# Tuning an antibody Fv against UPF0235 protein HZ993_11205

The target is the bacterial UPF0235 protein HZ993_11205: MTPSRPRNATGDTFFAWDGDTLVVNILGKPAASKDAIGKPMGTQLKVSVTAAPKDGKATDHMVRFLAPLFGVAVADIEVVFGQESIHKQLRIKAPKKLPAVFSV

The starting Fv, numbered sequentially along each chain: VH: QVQLQQSAAELARPGASVKMSCKASGYNFAFGRMHWVKQRPGQGLEWIGYISVSYDIAEYNQNFKDKTTLTADKSSSTAYMQLNSLTSEDSAVYYCARDRGRYRLDYWGQGTLVTVSA VL: DIVLTQSPASLAVSLGQRATISCRASESVSYKGKNYLNWFQQTPGQPPKLLIYGASKLASGVPARFSGSGSGTDFSLNIHPMEEDDTAMYFCQQGVKSPVTFGGGTKLEIK

Structure prediction before any mutation:
């Protein structure tokens, strides 16, 4: 059973649904003291990772960090753009869980 | 079903500007990226750029950054391209195309013909 | 900019035979184990139609007689068996690096 879709599926928030796929706009914070999901900032969700911002490694680390939080495999998360940028978009296929920030 | 409906052909004089539209339906436009591609008669395809609708950020091919402006209106699910300072070199068909991620352009509009003549 | 060179520029193939179109990139279009190389078909007066994405994956609604192969810098589009409706221009496109670029095209027609 998939989770109920949260309200605010407009372009004025940091996420939207495309069928069973969750699309999330990310503002990446590499080289942070810990891995964490932060607060929404307009159309972006802050996500901190400890990995350095080099050669897309921070993004790879972020995907590994996020996968269990959404109850999916790493392969179920696609980096749509921003592999080497702090502004990125992820597609998360058929999440089994949603972090609290998606529930308002 | 995804559809991209482009605005009608434009006839313009050198030095003028035209603004064309691409109305999207059948998917979440606000979280999408819309690309624009130029095709001159009998020639290949040339990428102009895209707009990331939710970020309101455009990326341009360097050859077009001073020629074009890409915008979008989330409320009408419409992307726009304005061409400025038209010359005969701008006479072409201009396509909008949806980005399915990783520059996979899986749905295209029917094209807008721009004809620039004195 | 990544230059995509298609060969041949023009190709005539008998019905039922194999057509092979090559695309060579000036630098690798592979990144983190994925090939950012797509193929498009364009008939006159129509927009391009996506045939193949990720070098080898068939787009929705595209017949199985179309196939793609290759990696890195060297890619091929195969059409077998050749049918009348396959008369068109074919373009490769890379999306690994901005700006997005297209090959110069290959005109395919029935011999």
């Amino acid at each position: 059973m998939t989770p109920s879709r949260p309200r605010n599926a407009t372009g004025d928030t940091f996420f939207a649904w495309d069928g069973d796929t969750l699309v999330v706009n990310i503002l990446g914070k590499p080289a942070a003291s810990k891995d964490a999901i932060g607060k929404p900032m307009g159309t972006q969700l802050k996500v901190s990772v400890t990995a350095a911002p080099k050669d897309g490694k921070a993004t790879d680390h972020m995907v590994r960090f996020l996968a269990p939080l959404f109850g999916v495999a790493v392969a179920d998360i696609e980096v749509v753009f921003g592999q080497e940028s702090i502004h990125k978009q992820l597609r998360i296929k058929a999440p089994k869980k949603l972090p609290a920030v998606f529930s308002v | 079903q995804v559809q991209l409906q482009q605005s009608a052909a434009e006839l313009a004089r050198p030095g003028a500007s035209v603004k064309m539209s691409c109305k999207a339906s059948g998917y979440n436009f606000a979280f999408g990226r819309m690309h624009w591609v130029k095709q001159r008669p009998g020639q290949g395809l040339e990428w102009i750029g895209y707009i990331s609708v939710s970020y309101d950020i455009a990326e341009y091919n360097q050859n077009f950054k001073d020629k074009t402006t890409l915008t979008a209106d989330k409320s009408s699910s419409t992307a726009y391209m304005q061409l400025n300072s038209l010359t005969s070199e701008d006479s072409a068909v201009y396509y909008c195309a949806r980005d399915r991620g990783r520059y996979r352009l899986d749905y295209w509009g029917q094209g807008t013909l721009v004809t620039v003549s004195a | 900019d990544i230059v995509l060179t298609q060969s041949p520029a023009s190709l005539a193939v008998s019905l039922g035979q194999r057509a092979t179109i090559s695309c060579r990139a000036s630098e690798s279009v592979s990144y983190k184990g994925k090939n950012y190389l797509n193929w498009f078909q364009q008939t006159p007066g129509q927009p391009p139609k996506l045939l193949i994405y990720g070098a080898s994956k068939l787009a929705s609604g595209v017949p199985a007689r179309f196939s793609g192969s290759g990696s890195g810098t060297d890619f091929s589009l195969n059409i077998h068996p050749m049918e009348e409706d396959d008369t068109a221009m074919y373009f490769c496109q890379q999306g690994v690096k901005s700006p997005v670029t297209f090959g110069g095209g290959t005109k395919l027609e029935i011999k």

All structures and outcomes here are computed, and none has been measured.

## 1. Heavy-chain R100→T

Swapping heavy-chain R100→T scores level with the starting design, which remains the running best. Neither version settles into a reliable pose, so contacts cannot tell us what this CDR-H3 charge does.

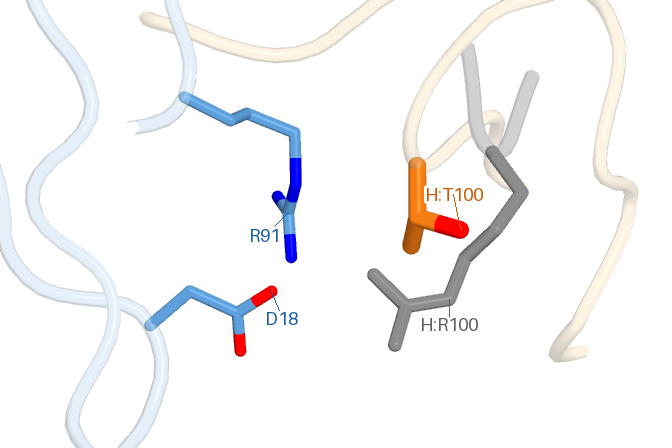
Heavy-chain R100→T with target D18 and R91, showing the old side chain in gray, the new in orange and the target in blue. Dashes in these pictures mark polar contacts in a single prediction; the text counts only contacts that most of the models share.

## 2. Heavy-chain S52→F, light-chain K32→R

Together, heavy-chain S52→F and light-chain K32→R score far above the start, and both are carried forward. A defined pose emerges: F52 in CDR-H2 rests against target F81, while R32 in CDR-L1 forms a salt bridge with target D60 and lies against Q83. An aromatic pairing and a charge pairing plausibly anchor the two chains, though their shares cannot be separated here.

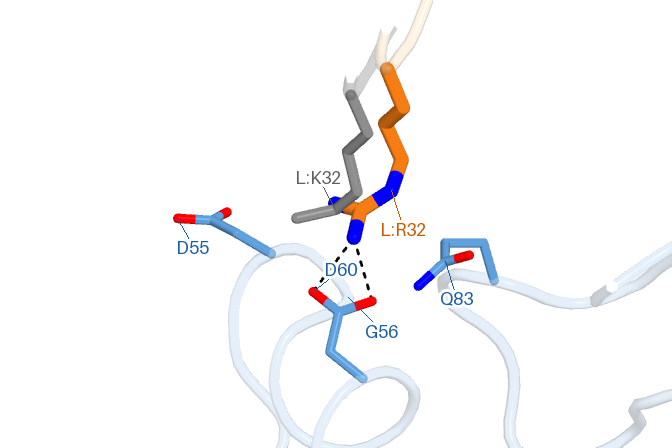
Light-chain K32→R with target D55, G56, D60 and Q83.

## 3. Heavy-chain Y55→Q

On its own, heavy-chain Y55→Q is computed to be strongly unfavorable. The CDR-H2 tyrosine packs against target N25, Q44 and H87 and hydrogen-bonds to the I26 and K88 backbones. Glutamine adds a bond to Q44 but gives up H87 and I26, and heavy-chain F31 loses target F14. In this setting the ring may be bracing the pose.

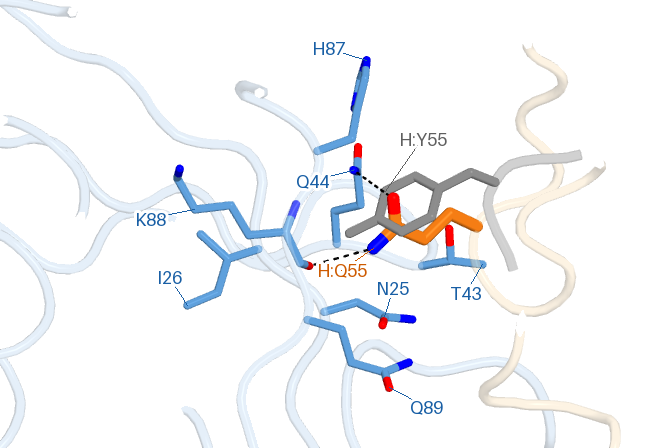
Heavy-chain Y55→Q with target N25, I26, Q44, H87 and K88.

## 4. Light-chain S30→T

Light-chain S30→T makes no real difference to the score and is not kept. Neither small hydroxyl side chain makes lasting contact with the target from this CDR-L1 position.

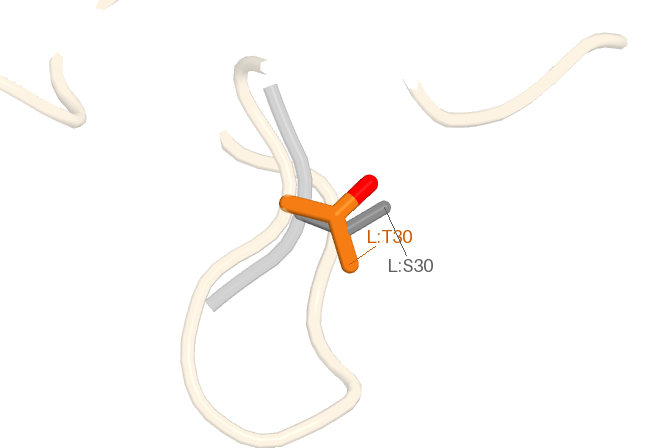
Light-chain S30→T, with no target residue near enough to draw.

## 5. Heavy-chain R33→F and Y55→Q, light-chain S30→T

The mutant combining heavy-chain R33→F and Y55→Q with light-chain S30→T scores above the running best and replaces it. In CDR-H1, F33 keeps arginine's contact with target F81 and adds Q89. Q55 leaves the tyrosine's site to hydrogen-bond with target T43, still touching Q44, while T30 stays uninvolved. Heavy-chain Y50 also gains F81, and heavy-chain R102 pairs backbones with target V80.

An aromatic cluster around F81 may explain the gain, but F33 is never tested alone. Evidently the effect of Q55 depends on its context.

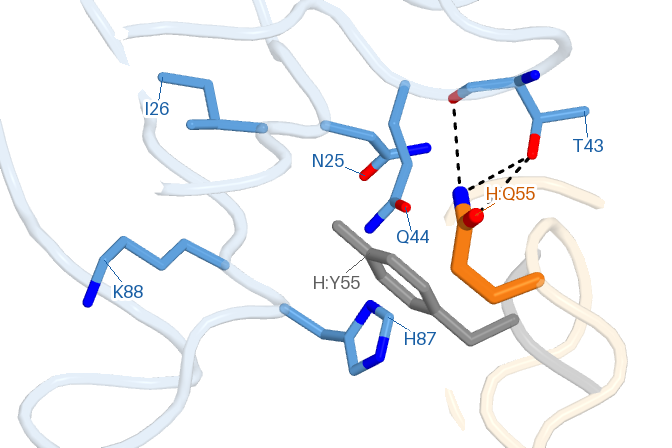
Heavy-chain Y55→Q with target N25, T43, Q44 and H87.

## 6. Heavy-chain F31→L and F52→I, light-chain Y31→E

Heavy-chain F31→L and F52→I with light-chain Y31→E score far below the running best, and no dependable pose survives. Three rings go at once: F31 from a target patch of T13 through A16, V23 and N25; F52 from target N25 and F81; and Y31 from target Q83 and E84. Aliphatic side chains may fit less snugly, and the new glutamate could repel E84.

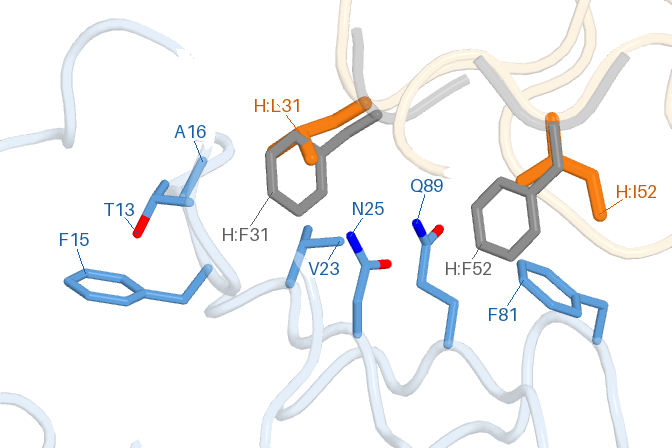
Heavy-chain F31→L and F52→I with target F15, V23, N25 and F81.

## 7. Heavy-chain Y50→I, light-chain R32→H

Pairing heavy-chain Y50→I with light-chain R32→H is computed to be unfavorable. In CDR-H2, isoleucine loses tyrosine's packing on target F81. Histidine, shorter and mostly neutral, only grazes target D60 and Q83, giving up arginine's salt bridge and its bond to the D55 backbone. Either loss could be responsible.

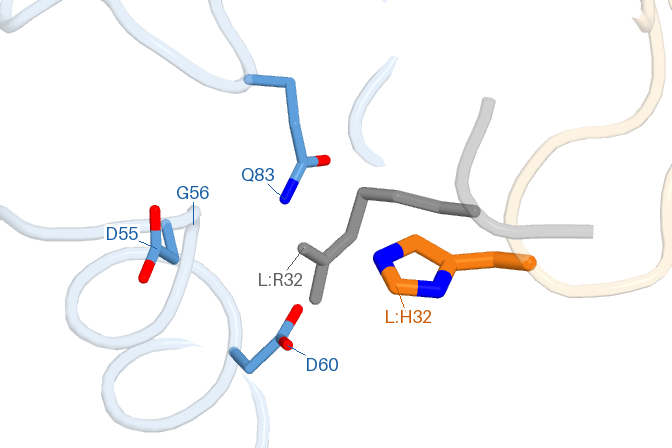
Light-chain R32→H with target D55, D60 and Q83.

## 8. Light-chain N35→D

With light-chain N35→D, the score is essentially unchanged and the running best stands. Neither residue engages the target steadily from CDR-L1. A salt bridge appears elsewhere, between heavy-chain K74 and target D12, without evident benefit.

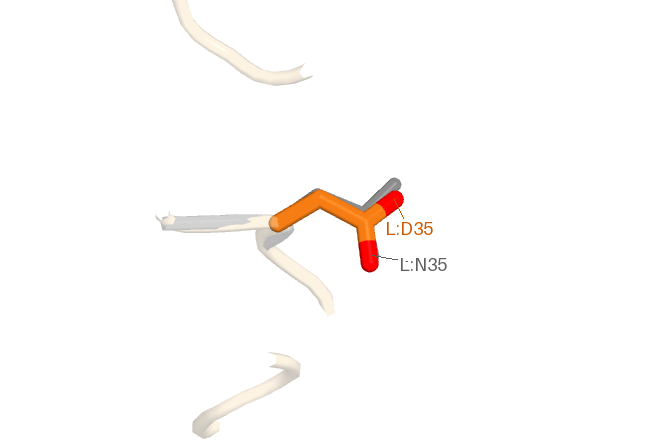
Light-chain N35→D, with no target residue close enough to show.

## 9. Heavy-chain F33→M, Y50→D and Q55→G

Heavy-chain F33→M, Y50→D and Q55→G together score far below the running best. Methionine holds target F81 but loses Q89, aspartate drops away from F81, and glycine has no side chain to bond with T43. Although heavy-chain F52 picks up target H87, the thinner aromatic cluster and missing hydrogen bonds probably outweigh that.

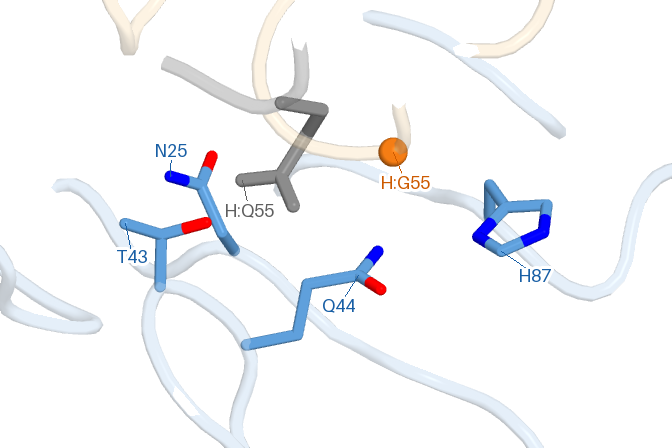
Heavy-chain Q55→G with target N25, T43, Q44 and H87.

## 10. Heavy-chain F31→V and F52→A

The double swap of heavy-chain F31→V and F52→A is computed to be highly unfavorable. Valine keeps the backbone hydrogen bond to target Q89, but of phenylalanine's broad patch it reaches only V23. Alanine retains target F81 and loses N25. Heavy-chain S54 and Q55 find new hydrogen bonds as Q55 loses target T43, yet these seem a poor substitute for buried rings.

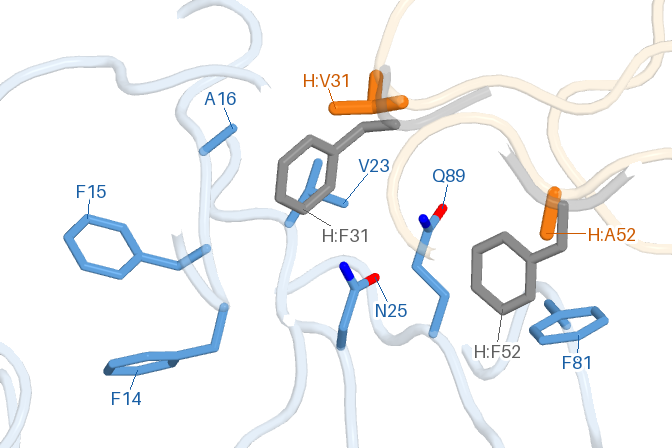
Heavy-chain F31→V and F52→A with target F15, V23, N25, F81 and Q89.

## 11. Heavy-chain F31→Y and Y103→F

This mutant, heavy-chain F31→Y plus Y103→F, scores below the running best. Y31 covers much the same patch and adds hydrogen bonds to target N25 and the T13 and F15 backbones. Position 103 in CDR-H3 has no stable target contact either way. The contacts do not explain the drop; burying a hydroxyl or disturbing CDR-H3 could each carry a cost.

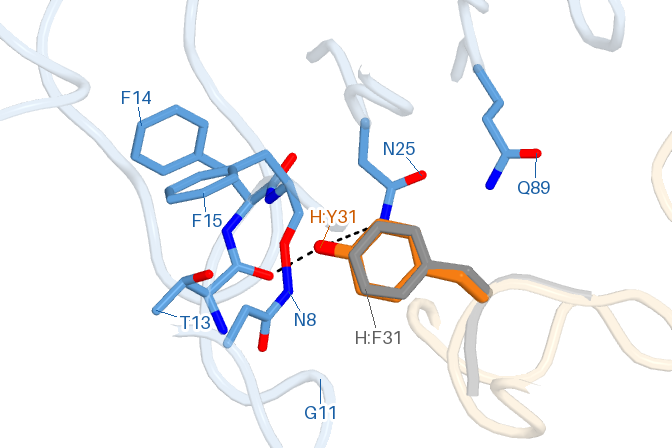
Heavy-chain F31→Y with target G11, T13, F15 and N25.

## 12. Heavy-chain F31→Y, F33→V and F52→Y

Combining heavy-chain F31→Y, F33→V and F52→Y proves strongly unfavorable in the prediction. Y31 bonds to the target backbone but loses F14, V23 and N25, and V33 scarcely reaches target F81. Y52 gains bonds to target N25 and the K88 backbone. Further off, heavy-chain R102 loses its salt bridge with target E78, and light-chain R32 approaches the like-charged target R64, suggesting a shifted interface.

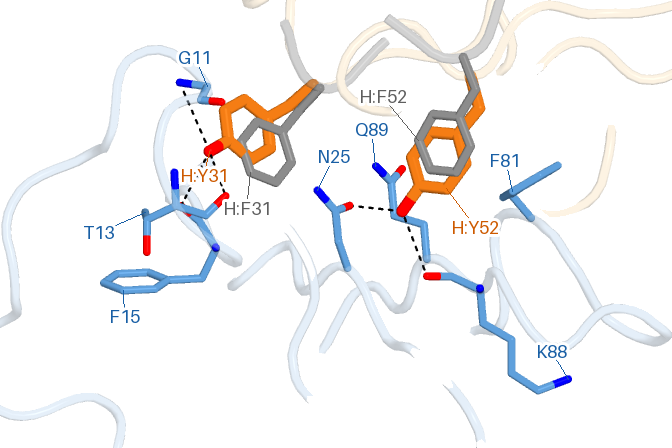
Heavy-chain F31→Y and F52→Y with target T13, F15, N25, F81 and K88.

## 13. Heavy-chain F31→S, R100→F and R102→P

Heavy-chain F31→S, R100→F and R102→P score far below the running best, leaving no trustworthy pose. Serine cannot cover the F31 patch, and phenylalanine cannot replace R100's salt bridge with target D18. Proline lacks both the charge and the backbone NH of R102, which engages the target strand from E78 to V80. Any of these could matter.

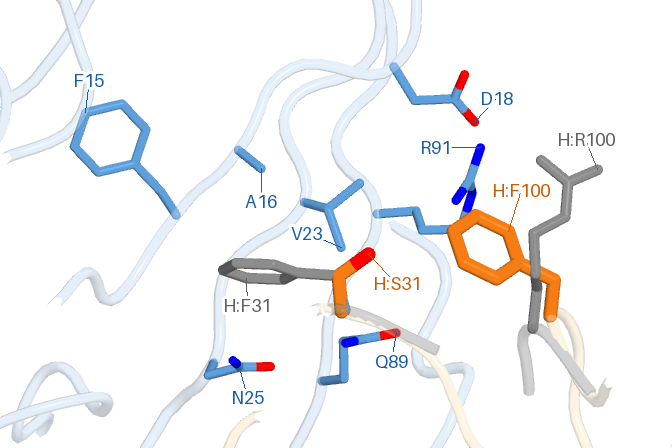
Heavy-chain F31→S and R100→F, overlaid on the earlier pose, with target F15, D18, V23 and R91.

## 14. Light-chain R32→K

Reverting with light-chain R32→K scores on a par with the running best, so arginine stays. Lysine preserves the salt bridge with target D60 while dropping the D55 and Q83 contacts, which suggests that the positive charge matters most here.

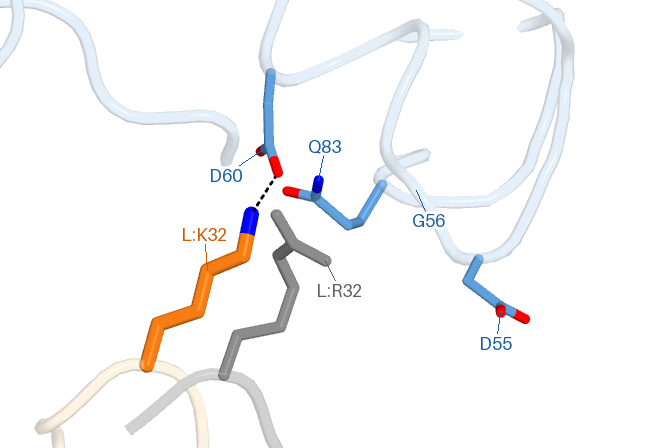
Light-chain R32→K with target D55, D60 and Q83.

## 15. Heavy-chain D99→Q

Heavy-chain D99→Q is computed to be favorable and is kept. The CDR-H3 aspartate has no regular target contact, and glutamine merely brushes target V80. Around it, heavy-chain F33 trades target Q89 for V80, I57 gains target F81, and Q55 bonds to target Q44, while R102 loses its E78 salt bridge and V80 backbone bond. Removing a charge beside a hydrophobic surface may let the loops pack better.

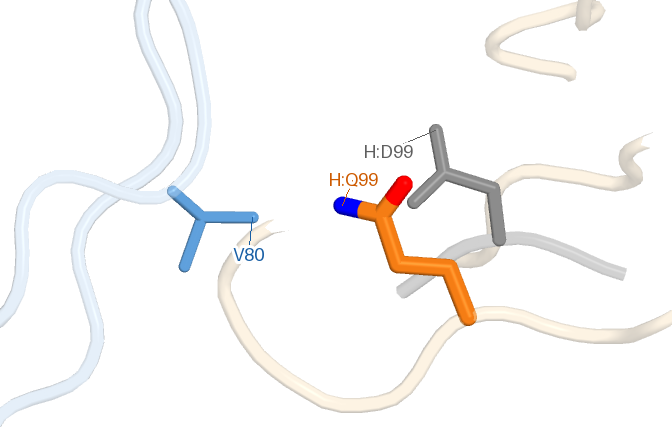
Heavy-chain D99→Q with target V80.

## What this target wants

The best design scores far above the start and has a confidently predicted interface. It carries heavy-chain R33→F, S52→F, Y55→Q and D99→Q, with light-chain S30→T and K32→R.

Its sequence: VH: QVQLQQSAAELARPGASVKMSCKASGYNFAFGFMHWVKQRPGQGLEWIGYIFVSQDIAEYNQNFKDKTTLTADKSSSTAYMQLNSLTSEDSAVYYCARQRGRYRLDYWGQGTLVTVSA VL: DIVLTQSPASLAVSLGQRATISCRASESVTYRGKNYLNWFQQTPGQPPKLLIYGASKLASGVPARFSGSGSGTDFSLNIHPMEEDDTAMYFCQQGVKSPVTFGGGTKLEIK

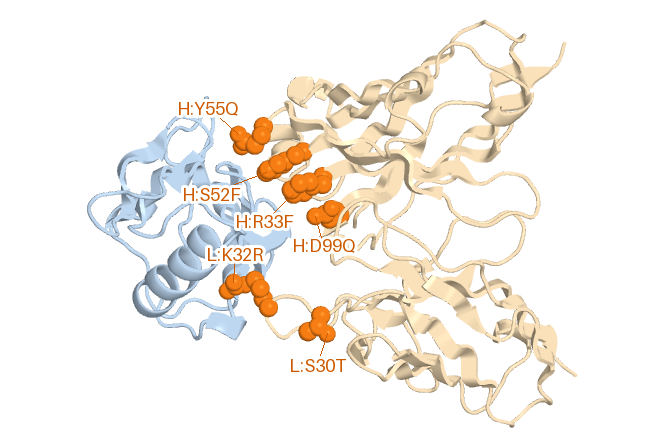
The final complex, with the target pale blue, the binder pale orange and the changed side chains as orange spheres.

The predictions favor heavy-chain aromatics on two target surfaces: F31 on the patch around F15 and V23, and F33, Y50 and F52 around F81, joined there by I57. They also favor neutral glutamine over aspartate at heavy-chain 99, and a long, positive side chain at light-chain 32 facing target D60.

Polar contacts complete the modelled interface. Heavy-chain R100 pairs with target D18, heavy-chain R102 bonds along E78 and V79, and light-chain Y31 bonds to Q83. Heavy-chain Q55 reaches target T43 and Q44, but helps, if at all, only alongside other swaps.

Avoid shrinking the heavy-chain rings or adding hydroxyls to F31 and F52. Every such mutant scores lower, even with extra hydrogen bonds, although each carries several swaps. Conservative changes at light-chain 30 and 35 offer no predicted gain on their own.